User: The target is 7,8-dihydroneopterin aldolase from Bacteroidales: MKTIEIALSDLHFHARHGVFKQENIVGNEFIVALNVRIPFTDGIDDDDLDATISYADLYDIIADEMKRPRKLLETVANDICLRICGKWPQILSGEITICKSTPPIPGITGSASVRLFF

The starting nanobody, numbered sequentially rather than by an antibody scheme, is: QVQLQESGGGLVQAGDSLRLSCTTSGSSLSKYIMGWFRQAPGEEREFGASISLEGRTAYADSVKGRFTISRDNAKNTVYLQMNSLKAEDTAVYYCAARYPVAREPGDAYPYWGQGTQVTVSS

In silico complex, binder last:
Amino acid sequence: MKTIEIALSDLHFHARHGVFKQENIVGNEFIVALNVRIPFTDGIDDDDLDATISYADLYDIIADEMKRPRKLLETVANDICLRICGKWPQILSGEITICKSTPPIPGITGSASVRLFF
Amino acid sequence: QVQLQESGGGLVQAGDSLRLSCTTSGSSLSKYIMGWFRQAPGEEREFGASISLEGRTAYADSVKGRFTISRDNAKNTVYLQMNSLKAEDTAVYYCAARYPVAREPGDAYPYWGQGTQVTVSS
Repeated sequence: MKTIEIALSDLHFHARHGVFKQENIVGNEFIVALNVRIPFTDGIDDDDLDATISYADLYDIIADEMKRPRKLLETVANDICLRICGKWPQILSGEITICKSTPPIPGITGSASVRLFF
Repeated sequence: QVQLQESGGGLVQAGDSLRLSCTTSGSSLSKYIMGWFRQAPGEEREFGASISLEGRTAYADSVKGRFTISRDNAKNTVYLQMNSLKAEDTAVYYCAARYPVAREPGDAYPYWGQGTQVTVSS
């Protein structure tokens, strides 16, 4: 079966997710990536907007969930996944990564991330 | 592990209607995104229709307006109502199920029925 991938990369958000109170007050920088795979149908051959998924609509879901602070990034990823799959049942599979750019871990020089396959 | 069984296939004439059923067992239908796929002789399997847990639907362009997917979670059954059938609709029709969250990367629909033959004569 022929498929197409729609991807959003390097989405930057300031958000207040985290288990520490200071994170919930000051916030952190997050980088989000999403890809979804859908069937390639004849409507794509015919330049039909209804044959695909708007990456603007995908972005709106991500942005909305990033506004609501959660303790776990796993929870944020799961909520985004459920909304996307609920709205577009033609999605065959997907992947979301949520990266906290500067995790509040003493001595850390890198980032921390969660990846959810759906 | 969910098990899927299709029924309702057969031989019909162009313009006729047919209703396929897919019964789930071993797990509740309510946990799954459900799809109908089809495979014509010598062709790859193709997407037909899908339905989310909440009942939102999507269709391939070739069947849009003629086919309707629906689910009855109480009966653990998914339906495909096929109207205005054409010779091009001749295929084996497969019911498939997936979780909204994959356990491993890659495979879209891990659970499949055995298929039911639909033949549309001119």

Where does it sit on the target?

Reply: The site centres on the target's helix around Leu82 to Lys87, the loop from Pro89 to Ile91, and strand residues Leu92, Phe117 and Phe118. The nanobody's CDR2 lies over the helix end and loop, its CDR3 reaches the strands, and its framework meets the target's Met1, Pro39 and Thr41. All structures and binding effects here come from computation, not measurement.

User: What does the first round, Arg56Ile + Ala58Gln in CDR2, do?

Reply: It gives a large predicted loss. In the starting design, Arg56 rests against the target's Lys87, and Ala58 against Pro89 and Gln90. The variant cannot be placed reliably, so its contacts are unknown. Glutamine may crowd the loop, but the two mutations cannot be judged separately.

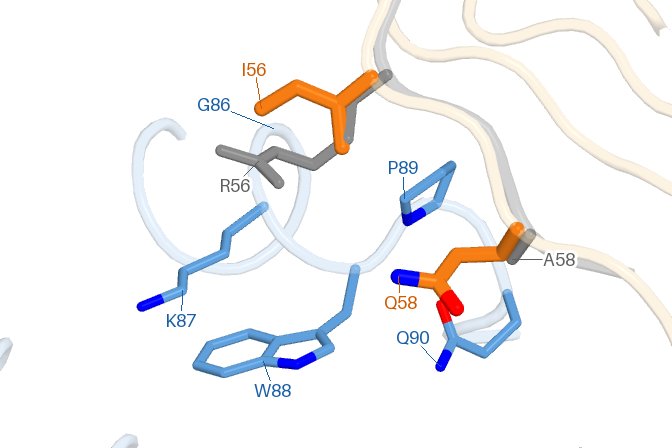
Arg56Ile + Ala58Gln near the target's Lys87, Pro89 and Gln90, with old side chains gray, new ones orange and target residues blue. Here and below, any dashes link polar atoms that lie close in one sampled model; some don't hold up in repeat predictions, and the text doesn't count them.

User: And Ser50Arg, also in CDR2?

Reply: That ranks far worse than the start. Ser50 sits against the target's Pro89 and hydrogen-bonds to the backbone of Pro89 and Gln90. No dependable pose emerges with arginine, which is probably too long for such close quarters.

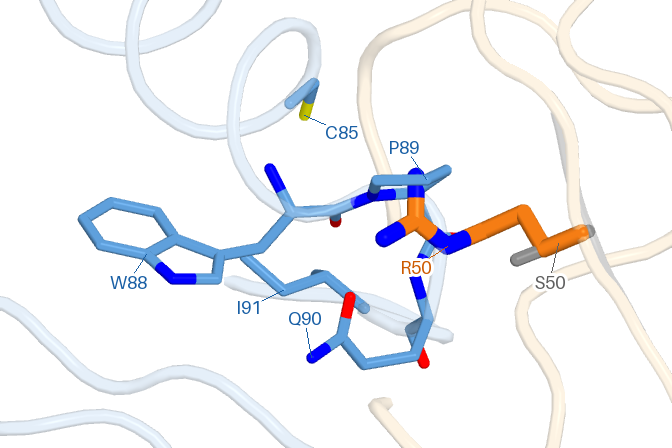
Ser50Arg, laid onto the earlier pose, beside the target's Pro89 and Gln90.

User: How does Arg98Gly + Pro100Leu in CDR3 fare?

Reply: Predicted binding is sharply reduced, and the pose becomes uncertain. Arg98 hydrogen-bonds to the target's backbone at Ile91 and Leu92, while Pro100 touches Leu82. Glycine has no side chain to offer, and replacing proline may loosen CDR3, so either could be responsible.

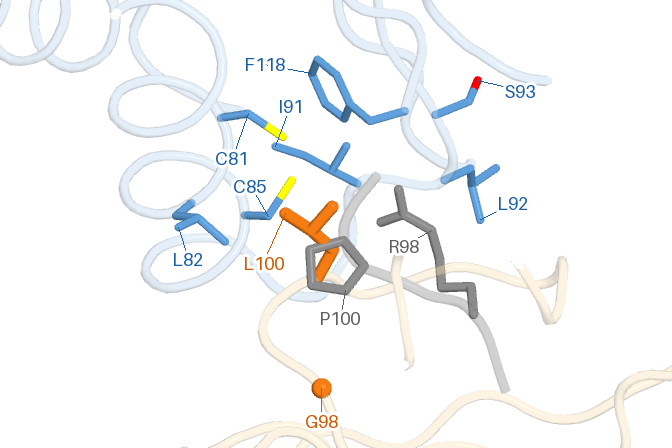
Arg98Gly + Pro100Leu near the target's Leu82, Ile91 and Leu92.

User: What about Arg56Tyr + Ala108Ser, in CDR2 and CDR3?

Reply: The pair scores above the start and becomes the running best. Tyr56 keeps the contact with the target's Lys87 and also reaches Pro89. Ser108 stays against the target's Leu92, as alanine does, and adds a hydrogen bond to its backbone. Aromatic rings pack well on proline, and a hydroxyl adds a polar partner with little bulk, so both may contribute.

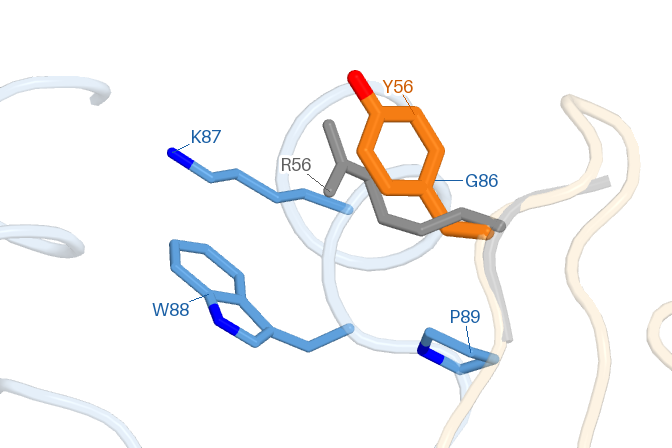
Arg56Tyr beside the target's Lys87 and Pro89.

User: With those two carried forward, what does Gly106Phe in CDR3 do?

Reply: It brings a large predicted loss. Gly106 only grazes the target's Arg37 and Ser93. Phenylalanine finds no lasting partner, and the neighbouring Pro105 loses its contact with the target's Phe117. The loop may need glycine's flexibility or small size.

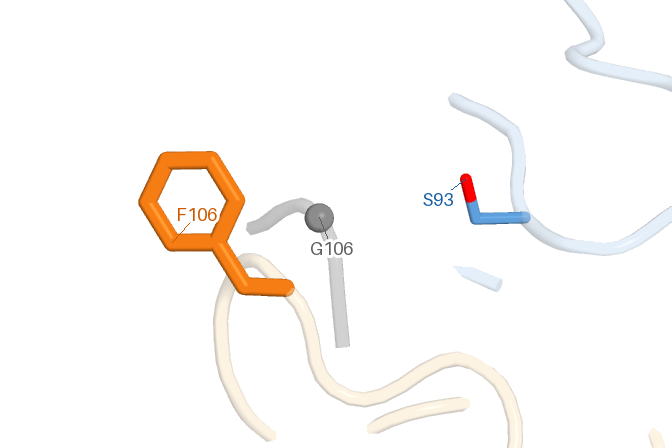
Gly106Phe near the target's Ser93.

User: And Arg98Tyr?

Reply: It scores far below the running best. Arg98 hydrogen-bonds to the backbone of the target's Ile91, and the tyrosine variant has no trustworthy pose. A rigid ring presumably cannot match arginine's flexible reach.

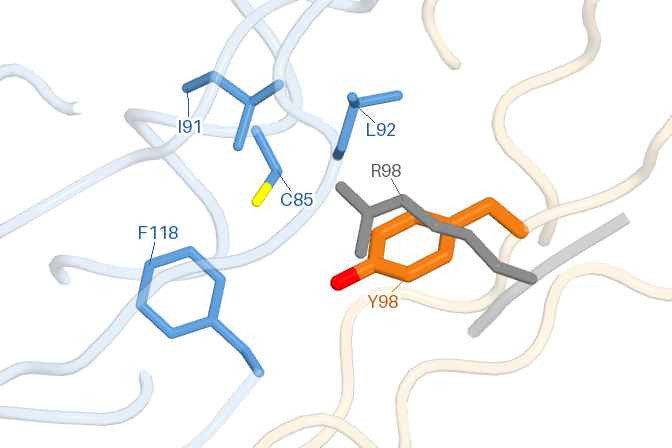
Arg98Tyr near the target's Ile91 and Leu92.

User: How about Tyr56Leu + Pro105Ile?

Reply: This ranks far worse, with no reliable placement. It removes both the ring lying on the target's Lys87 and Pro89 and the CDR3 proline touching Phe117. Both replacements are hydrophobic, so shape may matter more than greasiness, though neither mutation is isolated.

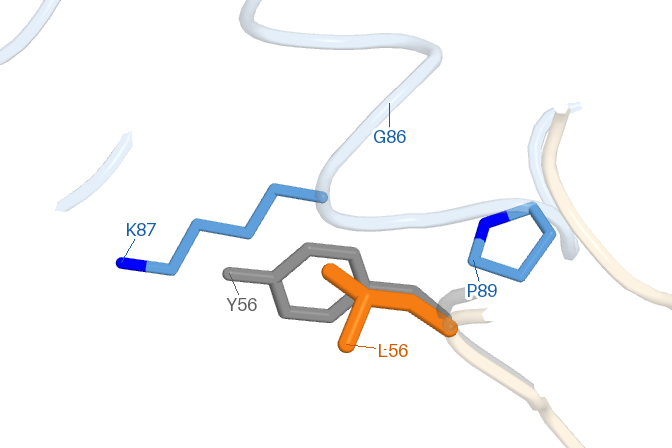
Tyr56Leu near the target's Lys87 and Pro89.

User: What comes of Glu54Pro + Glu104Pro, in CDR2 and CDR3?

Reply: Predicted binding is reduced. Pro54 presses on the target's Gly86, which Glu54 only brushes, while Pro104 loses glutamate's faint touch on Phe117. The nanobody's Val101 gains contact with the target's Cys81 and Leu82, but Pro105 leaves Phe117. The prolines may reshape the loops unfavourably, and losing negative charge could also matter.

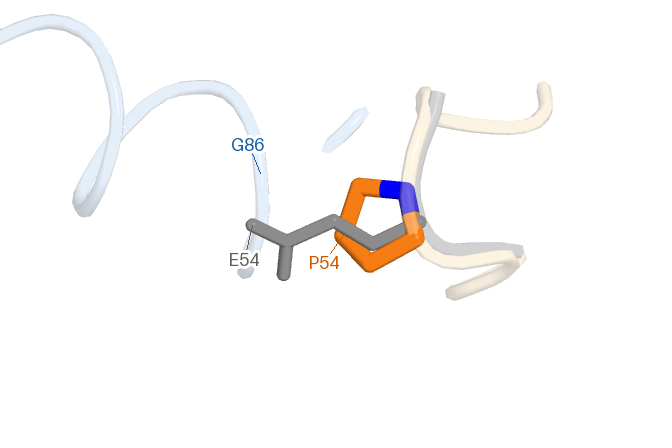
Glu54Pro beside the target's Gly86.

User: And Ala102Pro in CDR3?

Reply: The predicted loss is large, and the pose is unresolved. Ala102 nestles against the target's Phe117 and Phe118 and forms a backbone-to-backbone hydrogen bond with Phe117. Proline lacks an amide hydrogen and restricts the backbone, which likely disrupts that pairing.

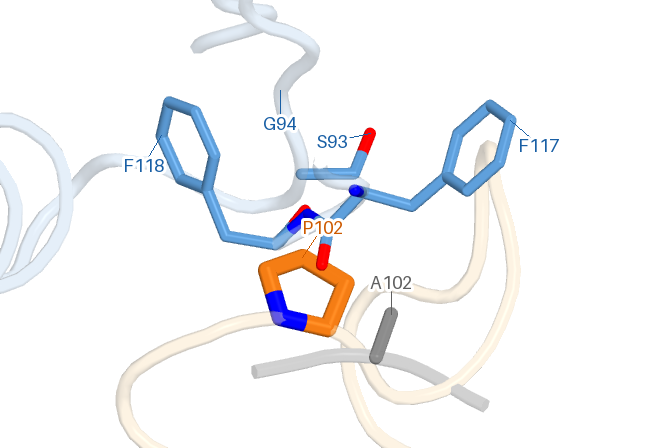
Ala102Pro, laid onto the earlier pose, near the target's Phe117 and Phe118.

User: What does Ile33Val in CDR1 do?

Reply: It ranks far worse. Ile33 leans on the target's Pro89, and the valine variant cannot be positioned with confidence. Valine is only one carbon smaller, which suggests that the fit here needs isoleucine's full length.

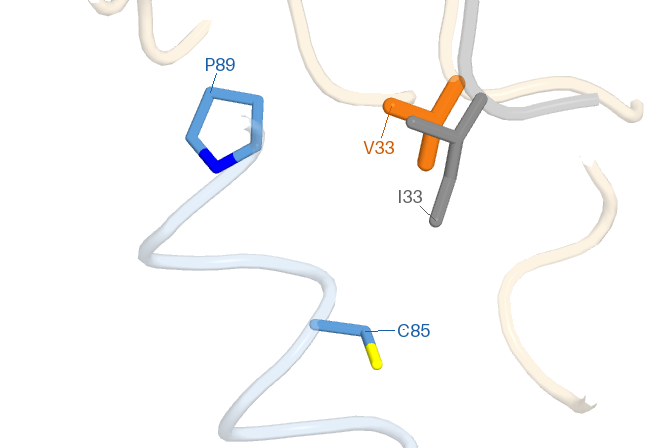
Ile33Val near the target's Cys85 and Pro89.

User: And Arg98Ile?

Reply: Predicted binding falls steeply, leaving no credible pose. Isoleucine's side chain cannot hydrogen-bond to the target's Ile91 backbone. Together with the glycine and tyrosine variants, this points to a need for a long hydrogen-bond donor.

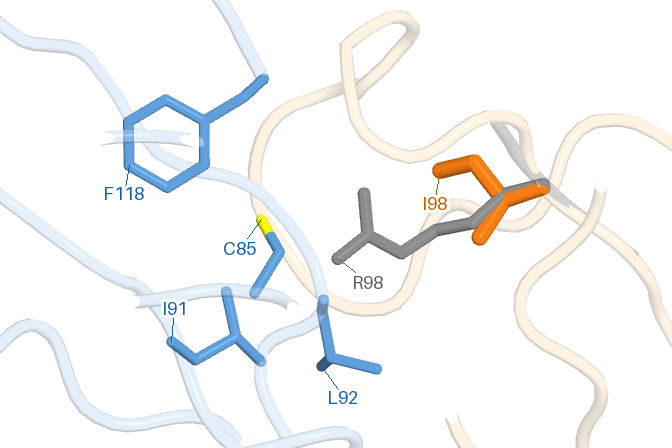
Arg98Ile, laid onto the earlier pose, near the target's Ile91 and Leu92.

User: What about Ile33Val + Ser50Lys?

Reply: It scores far below the running best, without a settled pose. Both original residues touch the target's Pro89, and Ser50 also bonds to the loop's backbone. Ile33Val alone already gives a large predicted loss, so this round says little about lysine.

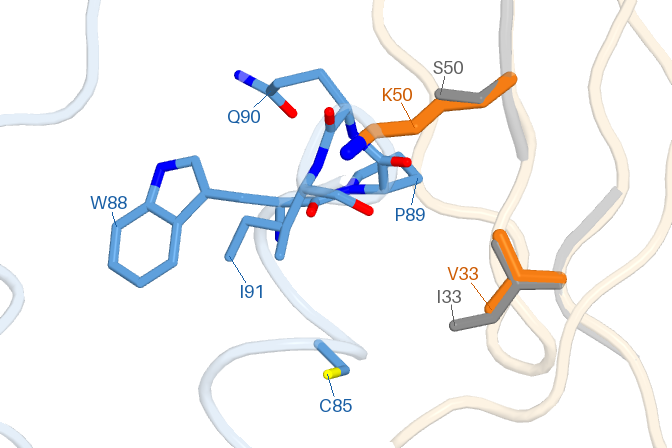
Ile33Val + Ser50Lys, laid onto the earlier pose, around the target's Pro89 and Gln90.

User: How does Tyr109Ser in CDR3 fare?

Reply: Predicted binding is essentially unchanged, and the running best keeps Tyr109. Serine gives up tyrosine's contact with the target's Leu92, and the nanobody's Tyr56 slips off Pro89. Neither contact appears essential.

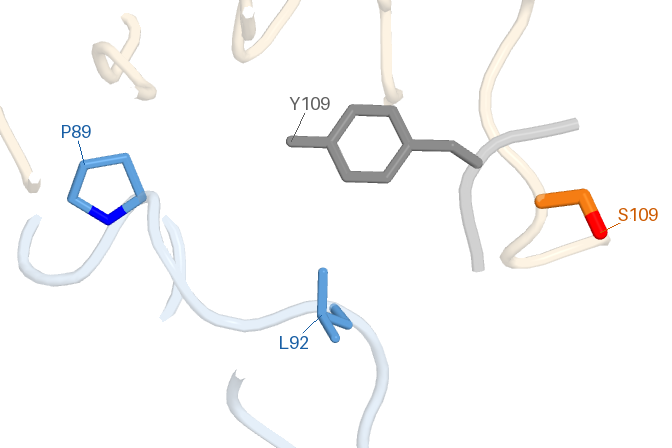
Tyr109Ser near the target's Pro89 and Leu92.

User: And Gly106Trp?

Reply: It ranks worse, though less severely than Gly106Phe. Glycine's light touch on the target's Arg37 and Ser93 gives way to a ring with no stable contact. Both aromatics seem to add bulk without gaining any packing.

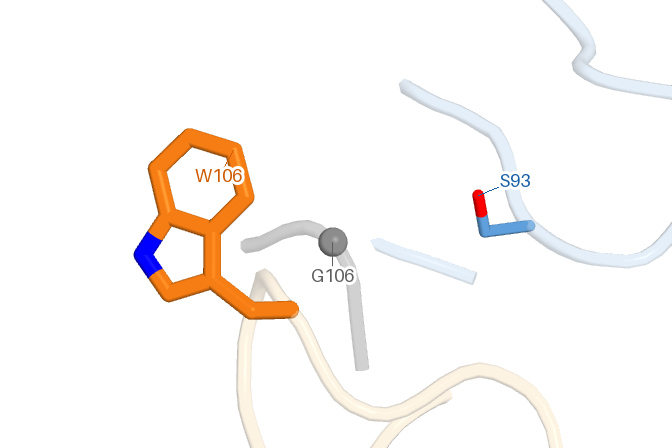
Gly106Trp near the target's Ser93.

User: What does Tyr109Trp do?

Reply: It gives a predicted loss. Tryptophan still rests on the target's Leu92, and the nanobody's Val101 gains contact with Leu116, while Tyr56 leaves Pro89. That last change also occurs with serine at no evident cost, so the contacts do not explain the result.

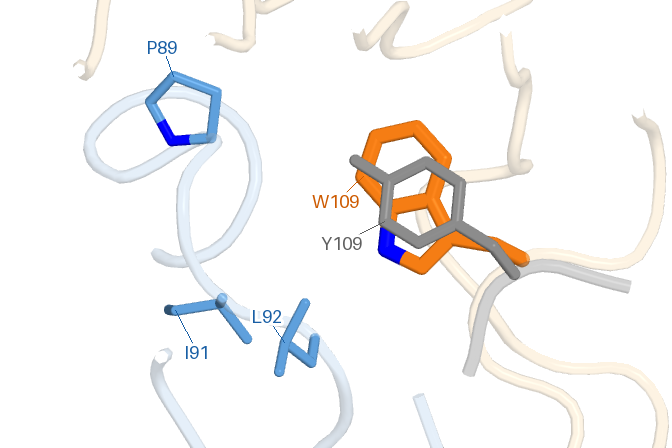
Tyr109Trp near the target's Pro89, Ile91 and Leu92.

User: And Ser50Thr?

Reply: Predicted binding is greatly reduced. Threonine touches the target's Pro89 and Gln90 and keeps the hydrogen bond to Pro89's backbone, but loses the one to Gln90. In the framework, Phe47 comes away from Gln90, while Asp61 gains a bond to the target's Asp42 backbone and moves away from Asp48. Even an extra methyl seems to shift the fit, consistent with the arginine result.

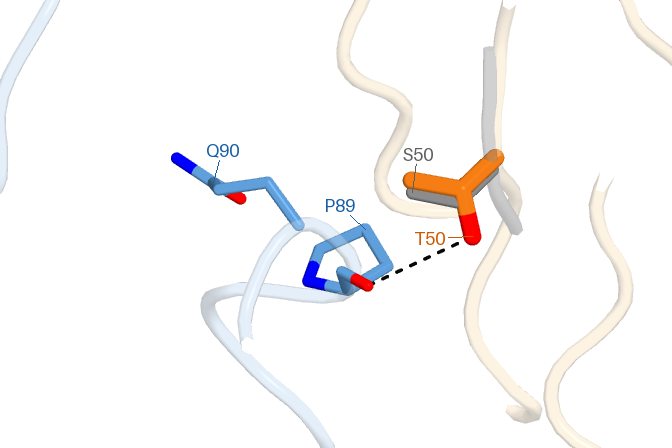
Ser50Thr beside the target's Pro89 and Gln90.

User: What about Arg103Glu in CDR3?

Reply: Predicted binding is improved, and Glu103 joins the running best. Neither residue makes a persistent contact with the target, so contacts offer no explanation. The charge reversal might act at a distance or through the loop's shape.

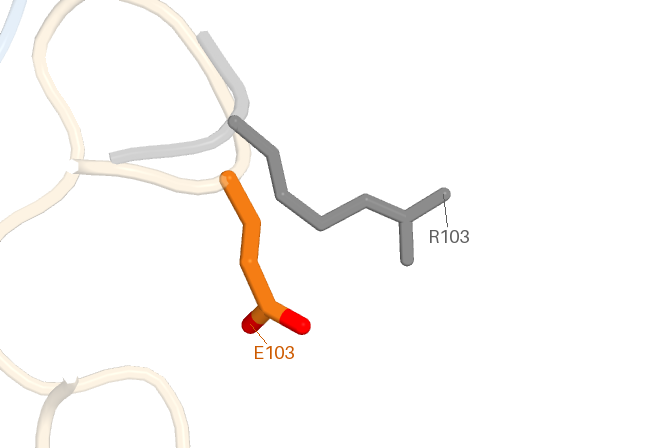
Arg103Glu, with no target residue close enough to be drawn.

User: And Asp107Trp, in the same loop?

Reply: It scores below the new running best. Aspartate and tryptophan both merely skim the target's Leu92 and Ser93, leaving the cause unclear. The swap may trade a useful charge for an exposed hydrophobic ring.

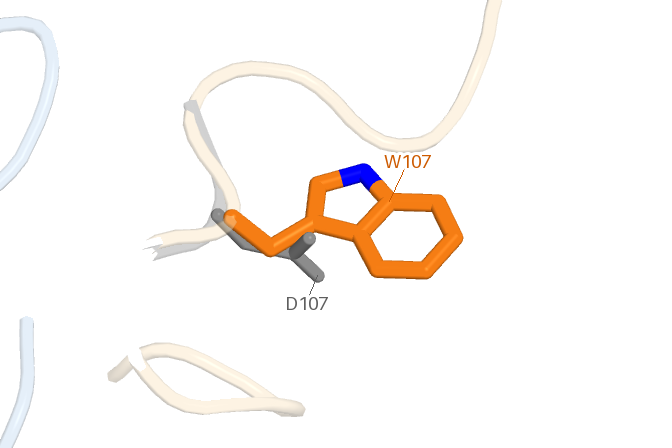
Asp107Trp, with no target residue close enough to be drawn.

User: What does Leu53Tyr in CDR2 do?

Reply: It brings a predicted gain and is kept. Leu53 has no regular contact with the target, whereas tyrosine lies against Cys85 and Gly86 and hydrogen-bonds to the backbone of Leu82 and Gly86. The nanobody's Pro100 also gains contact with Cys85, and its Asp61 no longer sits near the target's like-charged Asp48. Glycine leaves the helix surface open, which plausibly suits a flat ring with a polar tip.

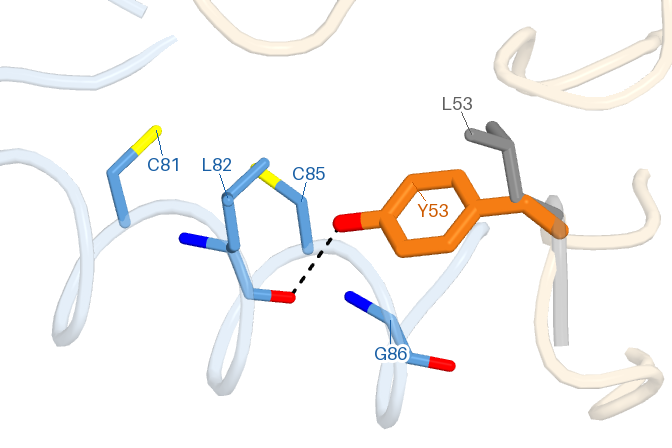
Leu53Tyr beside the target's Leu82, Cys85 and Gly86.

User: Which design ranks best overall?

Reply: The one carrying Leu53Tyr + Arg56Tyr + Arg103Glu + Ala108Ser, which ranks far better than the start and has a confidently predicted interface. Its sequence is: QVQLQESGGGLVQAGDSLRLSCTTSGSSLSKYIMGWFRQAPGEEREFGASISYEGYTAYADSVKGRFTISRDNAKNTVYLQMNSLKAEDTAVYYCAARYPVAEEPGDSYPYWGQGTQVTVSS

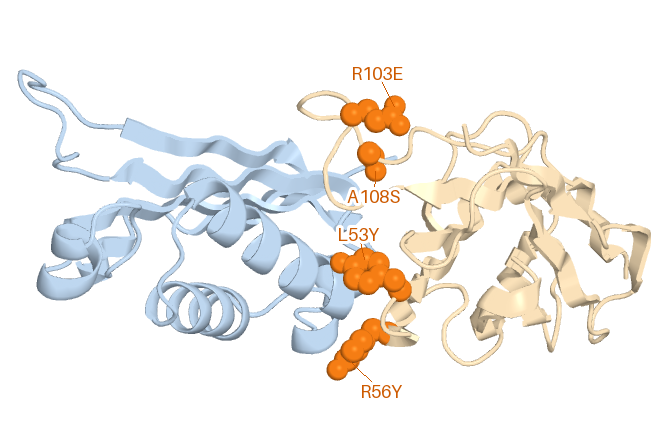
The whole final complex, with the target pale blue, the nanobody pale orange and the side chains that differ from the start as orange spheres.

User: So what does this target want from a binder?

Reply: The predictions favor a close fit around the target's Pro89 and hydrogen bonds to its exposed backbone. On the nanobody, that means isoleucine at 33 against Pro89, a small serine at 50 for the Pro89 and Gln90 backbone, arginine at 98 reaching Ile91, and alanine at 102 pairing with Phe117.

Around that core, they favor tyrosine at 53 on the helix and glutamate at 103, the latter for unclear reasons. Tyrosine at 56 over Lys87 and Pro89 and serine at 108 against Leu92 are supported as a pair.

They disfavor enlarging Ser50, shortening Ile33, replacing Arg98, and putting proline at 102 or at 54 and 104 together. Position 109 tolerates serine but fares worse with tryptophan. Aromatic rings at 106 and 107, where they find nothing to pack against, are best avoided.